Side-chain swaps in a minibinder against a bacterial DUF6922 protein

A phenylalanine near the end of a target helix stood out at this site, with aromatic and aliphatic side chains of the starting binder gathered around its ring. The target was a bacterial DUF6922 domain-containing protein, and the binder was a helical minibinder of 67 residues. Every structure and outcome described here was computed, and nothing was measured.

Target sequence: MKVDIPKQIRPFLWSYDVSKLDLEKDKKRIITNVLNLGTKEATDWLFSVFEKKDIIEAVENPLPGEWNKRSLHFWALFLDANEGNITRQVL

Starting binder sequence: SALSPAQRAAVRRVGDRMARDRSLRPPRDVFVSAKARMLGVSEADVERELRRVARRHGMSFDEFDDQ

Co-folded model of the target and the binder:
């Protein structure tokens, strides 16, 4: 999907070539980067664009080395995601 | 719109953790907005429940934003 990435979330994606981003192919990376240190505006966009199941999946199957551990733990609790996997990743 | 018991529990579960571990919270406005969207309820209702959590822990509502 070649949609224009909102201005308020582009800072979270500076390591990517946004002209080549595909919301479907890159959803896990986008979700991870926004939730890691996201603002209200970026987080609101995230929940408006992606389904809850996809956001939960990104948190339950975290990209290695891409997460702030405290953010991952918070969002797992927030989303009521699988505590077993997240506990092993965070601790 | 009033929160169901399950919705209140969902807010309390995370709110209690936020009260006990002040170093791991996102900004309060992020939590309130995202939880309201996730539950399909108003931000005011989520905020009201979070204020109850703060009272239960002997905290002011503003202390949830103190980092």
């Amino acid at each position: 999907m070649k949609v224009d990435i909102p201005k308020q979330i582009r800072p979270f994606l500076w390591s990517y070539d946004v002209s080549k981003l595909d919301l479907e192919k890159d959803k896990k990376r986008i979700i991870t980067n926004v939730l890691n240190l996201g603002t209200k505006e970026a987080t609101d966009w995230l929940f408006s664009v992606f389904e809850k199941k996809d956001i939960i999946e990104a948190v339950e199957n975290p990209l290695p080395g891409e997460w702030n551990k405290r953010s991952l733990h918070f969002w797992a609790l927030f989303l009521d995601a699988n505590e077993g996997n997240i506990t092993r990743q965070v601790l | 719109s009033a929160l169901s018991p399950a919705q209140r529990a969902a807010v309390r579960r995370v709110g209690d953790r936020m009260a006990r571990d002040r170093s791991l919270r996102p900004p309060r406005d992020v939590f309130v907005s995202a939880k309201a969207r996730m539950l399909g309820v108003s931000e005011a209702d989520v905020e009201r429940e979070l204020r109850r959590v703060a009272r239960r822990h002997g905290m002011s509502f503003d202390e949830f934003d103190d980092q």

In the starting model, the binder's second helix ran from target T39, K40 and D44 to the aromatic residues F47, F74, W75 and F78. Its first helix and the following loop met target R70, F74 and L77. Each variant was made from, and compared with, the working design, meaning the best one up to that point. Swaps always refer to binder residues.

The first variant was L24Y/V30H. L24 lay in the loop against target R70, and V30, in the second helix, nestled among target T39, K40, T43 and W75. The pair was predicted to be damaging and was dropped. The binder could no longer be placed reliably, and neither swap could be blamed alone.

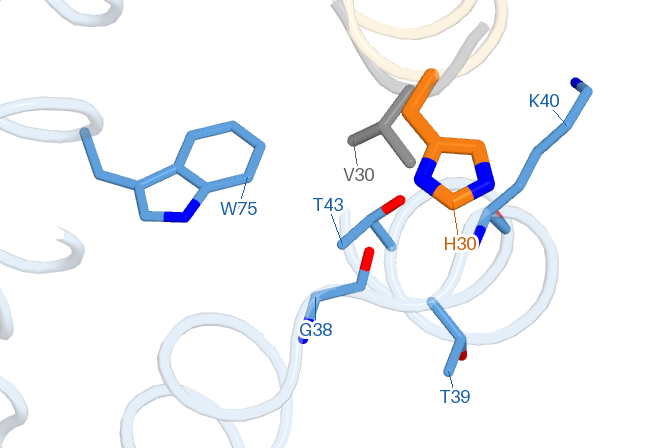
V30H beside target T39, K40, T43 and W75, with the old side chain in gray, the new one in orange and target residues in blue. Each close-up shows one of several predicted models, with close polar atoms joined by dashes; only those that persist from model to model count as bonds in the text.

V30Q changed only the valine facing target T39, K40, T43 and W75. It was predicted to be tolerated, with no gain, so valine stayed. Glutamine kept the contact with target K40 and formed a hydrogen bond to T43, which may have offset the packing it gave up.

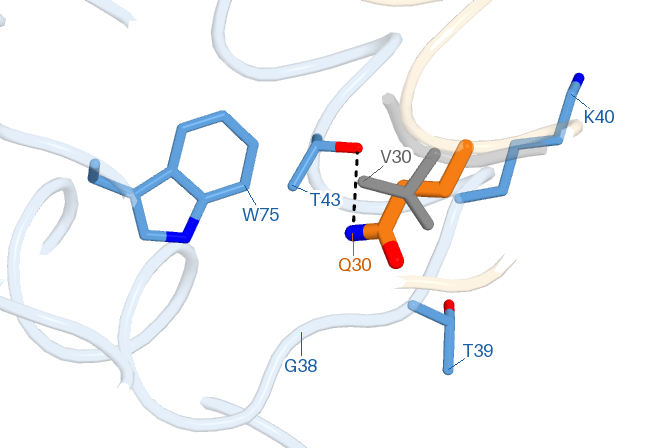
V30Q among target T39, K40, T43 and W75.

L24M/S33K altered the leucine next to target R70 and a second-helix serine that touched target K40 and hydrogen-bonded to D44. The calculation disfavored it and gave no dependable complex. A lysine so close to target K40 may have been repelled, although this variant did not separate the swaps.

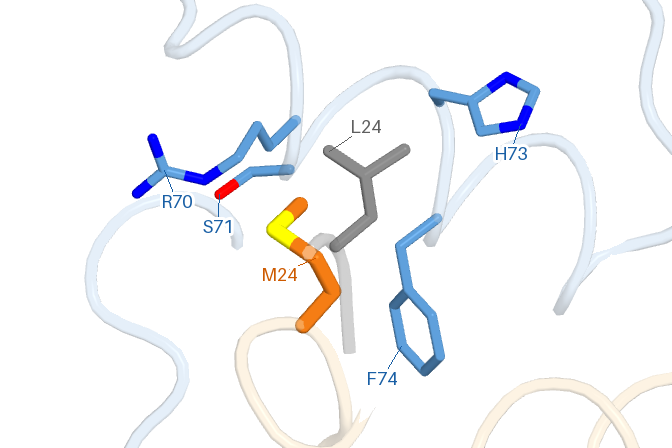
L24M near target R70, S71, H73 and F74.

R37K replaced a second-helix arginine that rested on target F47. It was expected neither to help nor to hurt, and was not kept. Lysine lay against the same ring, suggesting that this contact did not require arginine's guanidinium group.

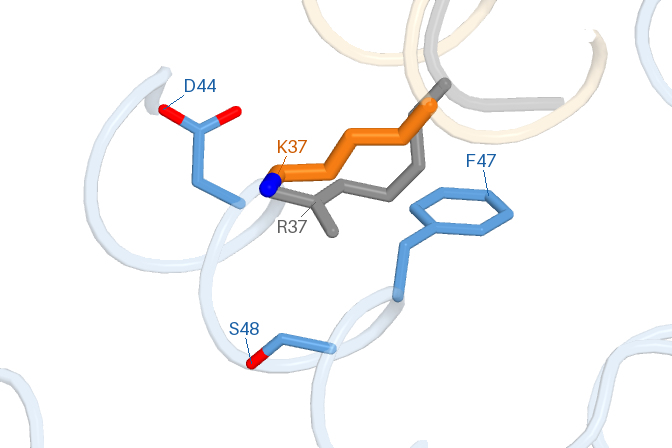
R37K with target D44, F47 and S48.

V30Y put an aromatic ring where valine met target T39, K40, T43 and W75. This swap was predicted to weaken binding. No convincing arrangement of the two chains emerged, plausibly because tyrosine was too large for the space between them.

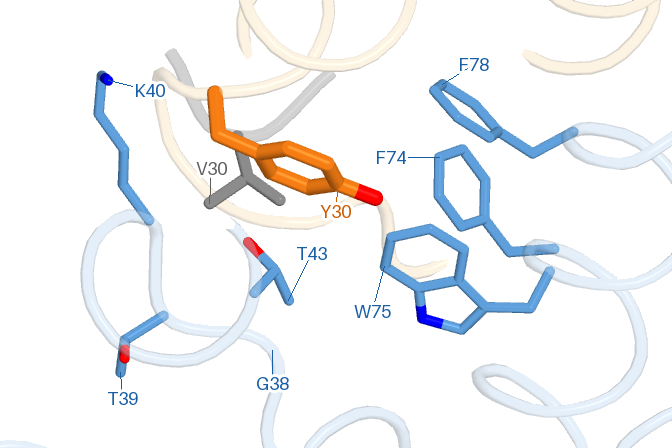
V30Y with target T39, K40, T43, F74, W75 and F78.

S33D acted on the serine that leaned on target K40 and hydrogen-bonded to D44. It was predicted to be severely damaging, and the binder's position became uncertain. The likely cause was that a carboxylate facing target D44 replaced a hydrogen bond with repulsion between like charges.

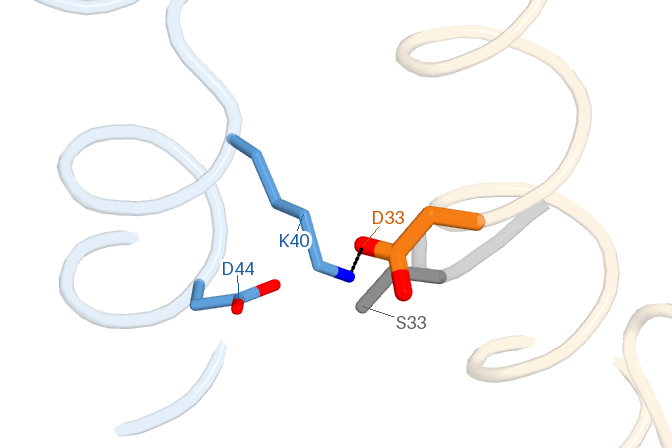
S33D next to target K40 and D44.

S33E/E43W changed that serine again, along with a third-helix glutamate that only grazed target K40. The combination was expected to hurt, and it yielded no trustworthy contacts. Glutamate at binder position 33 may also have been repelled by target D44, but the tryptophan's share was unknown.

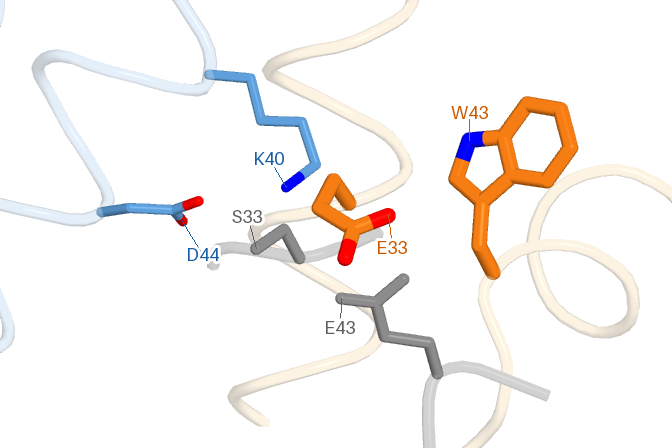
S33E/E43W with target K40 and D44.

L24W enlarged the loop residue lying against target R70. The calculation was indifferent to it, and leucine remained. Tryptophan spread across target R70, H73, F74 and L77, so there was room for a large ring here, yet the wider contact brought no predicted benefit.

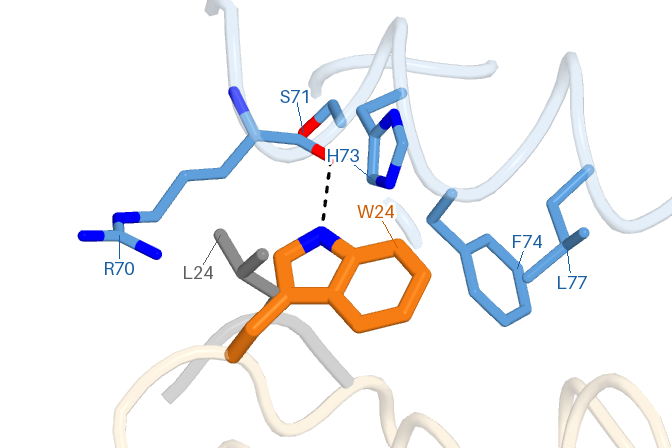
L24W alongside target R70, H73, F74 and L77.

A34Y replaced a second-helix alanine whose methyl group sat against target F47, W75 and F78. It was disfavored by the calculation, which could not settle on a bound arrangement. Those rings probably left too little room for another while the helix stayed close.

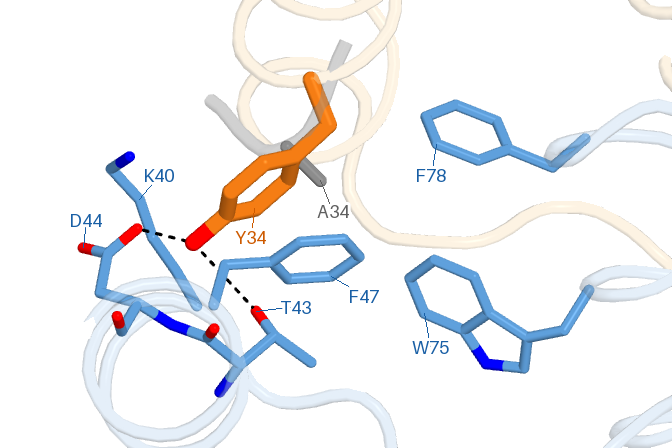
A34Y among target residues including F47, W75 and F78.

L24I/V30K changed the leucine by target R70 and the valine by target T39, K40, T43 and W75. Weaker binding was predicted, with no well-defined complex. A long, positive side chain beside target K40 was a plausible cause, though the isoleucine could have contributed.

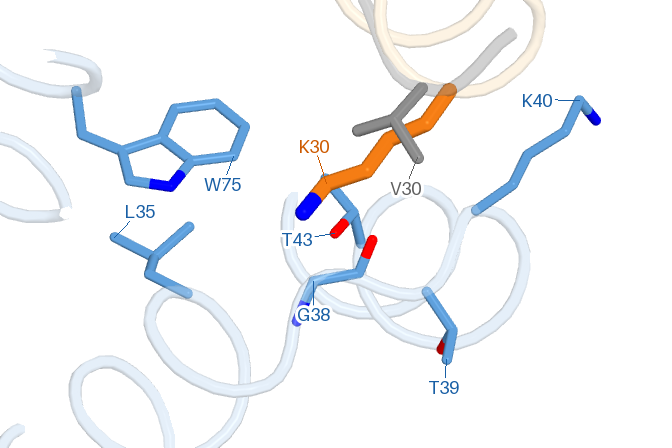
V30K with target L35, G38, T39, K40, T43 and W75.

P27K replaced a proline in the loop before the second helix, where it had no lasting contact with the target. The swap was predicted to be advantageous and entered the working design. Lysine found no consistent partner in this model either, so the contacts did not explain the gain. Removing proline's backbone constraint may have let the loop adjust.

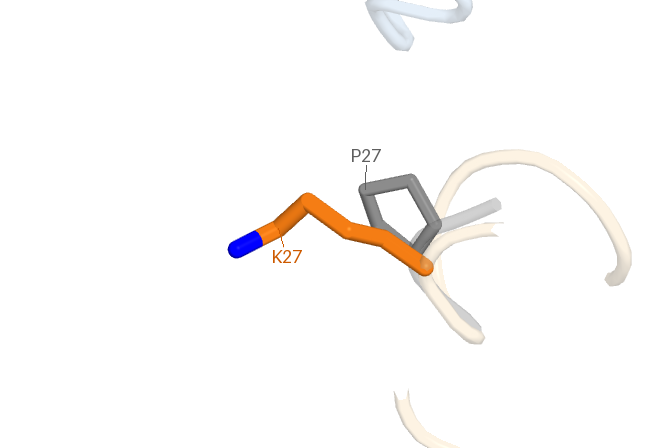
P27K, with no target residue close enough to be drawn.

E43R reversed the charge of the third-helix glutamate, which in the new working design formed a salt bridge with target K40. It was expected to hurt, and the binder lost its clear placement. Arginine presumably turned an attraction to that lysine into a repulsion.

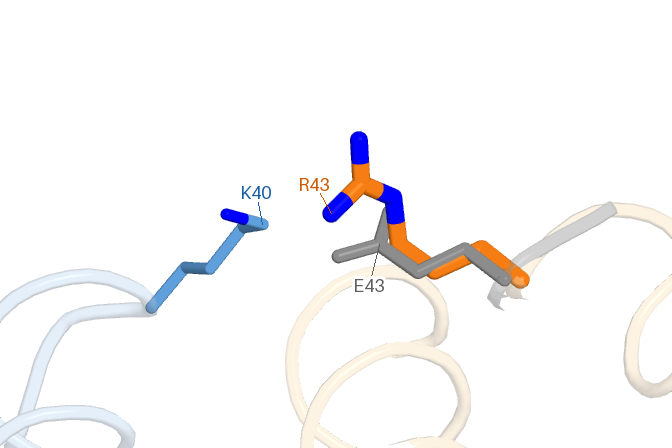
E43R and target K40.

R17L/E43R combined the same reversal near target K40 with a swap of the first-helix arginine that lay on target L77. The calculation strongly disfavored this variant and offered no reliable structure for the complex. Because it fared worse than E43R alone, R17L probably added harm, at least in this combination.

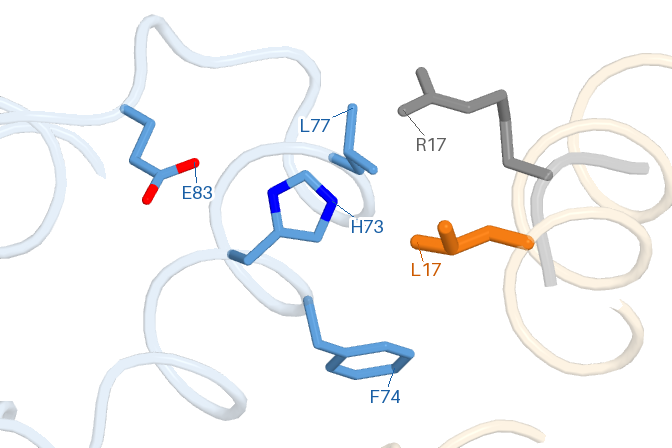
R17L near target H73, F74, L77 and E83.

S23Q/A34F altered a loop serine whose backbone hydrogen-bonded to target R70, and the alanine then touching target W75 and F78. It was predicted to weaken binding greatly, leaving the binding mode unresolved. Crowding at binder position 34 would agree with A34Y, although S23Q was not tested separately.

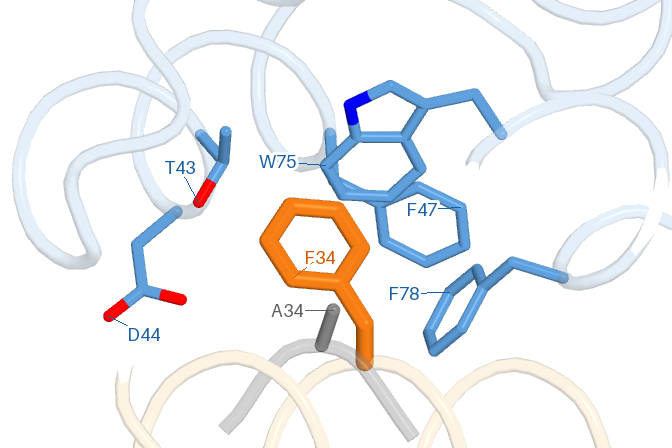
A34F with target T43, D44, F47, W75 and F78.

V14I/L24M changed a first-helix valine on target L77 and the loop leucine, which now rested on target H73. The pair was predicted to be tolerated, without an advantage, and was not carried forward. Isoleucine still met target L77, while methionine reached H73 and F74, so similar hydrophobic side chains seemed to serve equally well. This also pointed to S33K as the likelier problem in L24M/S33K.

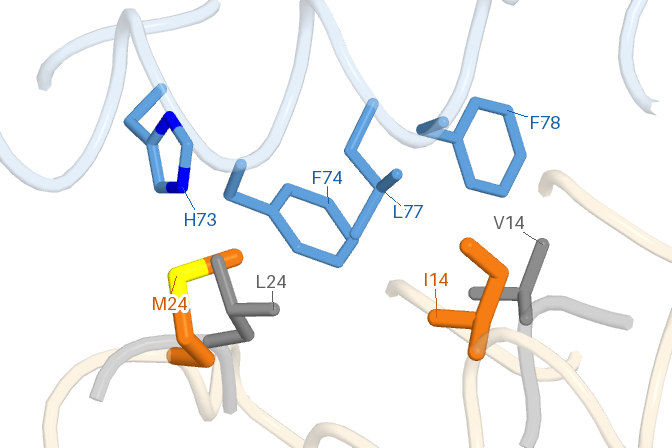
V14I/L24M beside target H73, F74, L77 and F78.

A10E/R37H swapped a first-helix alanine that had no regular target partner and the arginine on target F47. The calculation favored it, and both swaps joined the working design. Histidine stayed against target F47 and added a hydrogen bond to its backbone, while glutamate just brushed target F78. Elsewhere, binder A34 regained contact with target F47, and binder K35 hydrogen-bonded to the backbone of target F78. The second helix may have seated better, but neither swap could be credited alone.

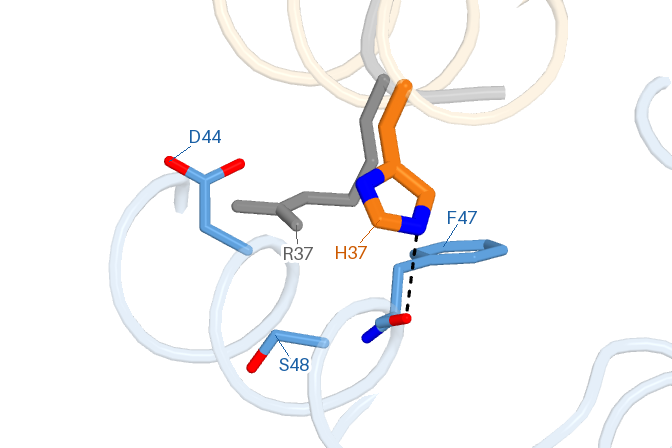
R37H with target D44, F47 and S48.

V30A trimmed the valine that touched target T39, K40, T43 and W75. It was predicted to strengthen binding and was kept. Alanine contacted only target K40, while binder A34 lost its contact with target W75 and binder M38 lost one with target F47. These losses did not account for the gain. Relief of crowding was one possibility, consistent with tyrosine being disfavored and flexible glutamine being tolerated.

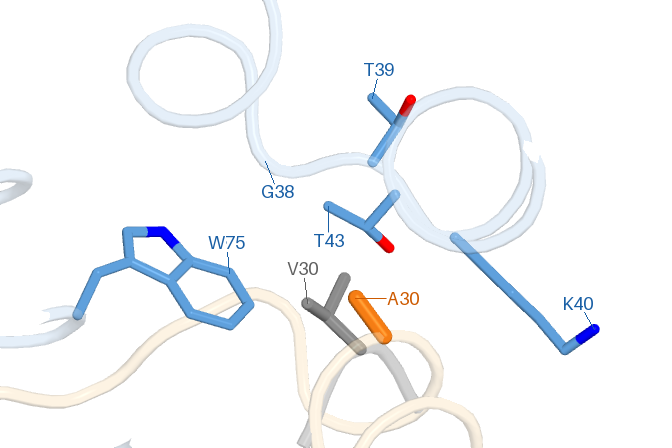
V30A among target T39, K40, T43 and W75.

R22W/K27V changed a loop arginine that lightly touched target R70 and the lysine introduced earlier, which by now lay against target T39. The variant was expected to hurt badly, and no credible complex was modelled. Losing the lysine's contact or restricting the loop with a branched valine could have mattered, as could the bulky tryptophan.

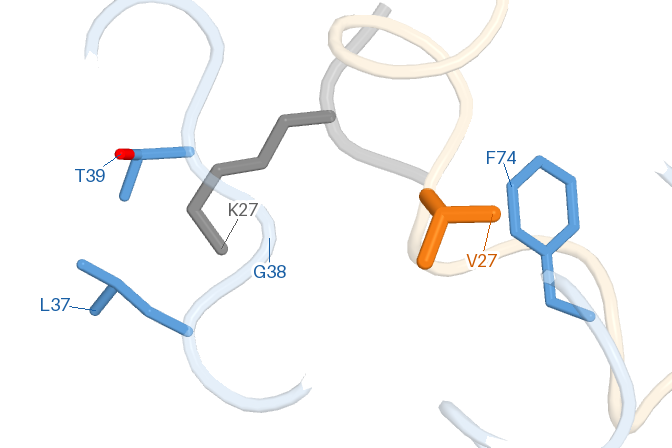
K27V near target L37, G38, T39 and F74.

Q7K/F64L altered a first-helix glutamine and a phenylalanine near the binder's C terminus, neither in sustained contact with the target. The pair was predicted to be advantageous and was adopted. The new residues made no persistent contacts either, and binder L24 lost a contact it had by then made with target F74. The interface offered no clear explanation, and the two swaps were not separated.

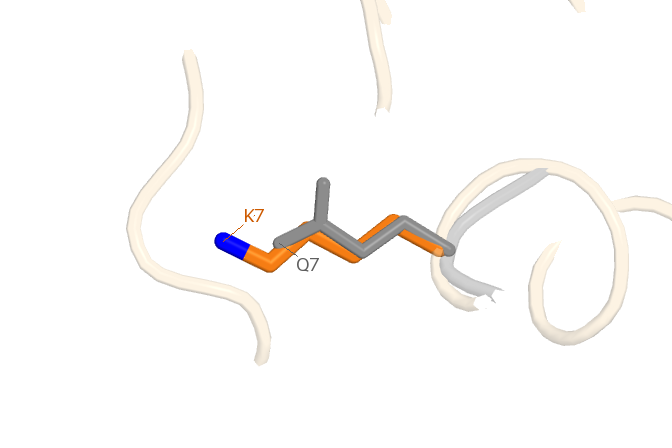
Q7K, with no target residue near enough to be shown.

That variant was the best overall. It carried Q7K/A10E/P27K/V30A/R37H/F64L, was strongly favored over the starting design by the calculation, and had a confidently predicted interface.

Final binder sequence: SALSPAKRAEVRRVGDRMARDRSLRPKRDAFVSAKAHMLGVSEADVERELRRVARRHGMSFDELDDQ

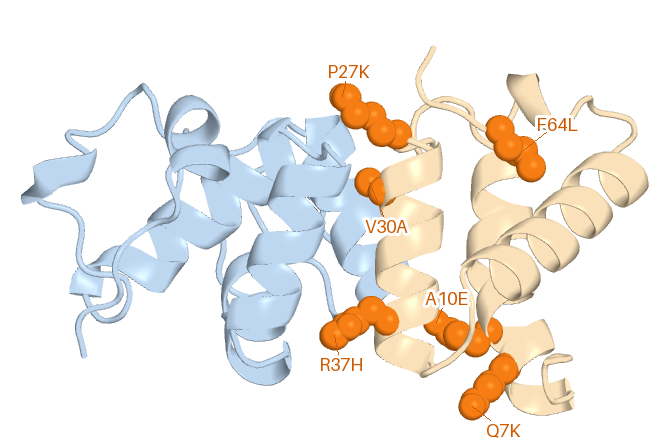
The whole final complex, with the target in pale blue, the binder in pale orange and side chains that differ from the start as orange spheres.

Taken together, the predictions favored a binder that covered the target's hydrophobic patch at F47, F74, L77 and F78. In the final model, binder F31, A34, K35 and M38 surrounded target F78, while binder V14, R17, M18, L24 and P26 covered target F74 and L77. Polar contacts lined the edges. Binder R13 formed a salt bridge with target D80 and hydrogen bonds to the backbone of L77 and F78, and binder K27 hydrogen-bonded to the backbone of target L37. Several of these binder residues, including R13, F31, K35 and M38, were never swapped, so their roles rested on modelled contacts alone.

The clearest preferences were for small side chains along the binder's second helix: alanine at 30 and 34, and serine at 33 facing target D44. Lysine was favored over proline at 27, and glutamate over arginine at 43 near target K40. Position 37 accepted arginine, lysine or histidine against target F47, with histidine part of a favored pair, and position 24 accepted methionine or tryptophan without gain. The predictions argued against aromatic rings at 30 or 34 and an acid at 33, and, less certainly because the swaps came in pairs, against lysine at 30 or 33 beside target K40.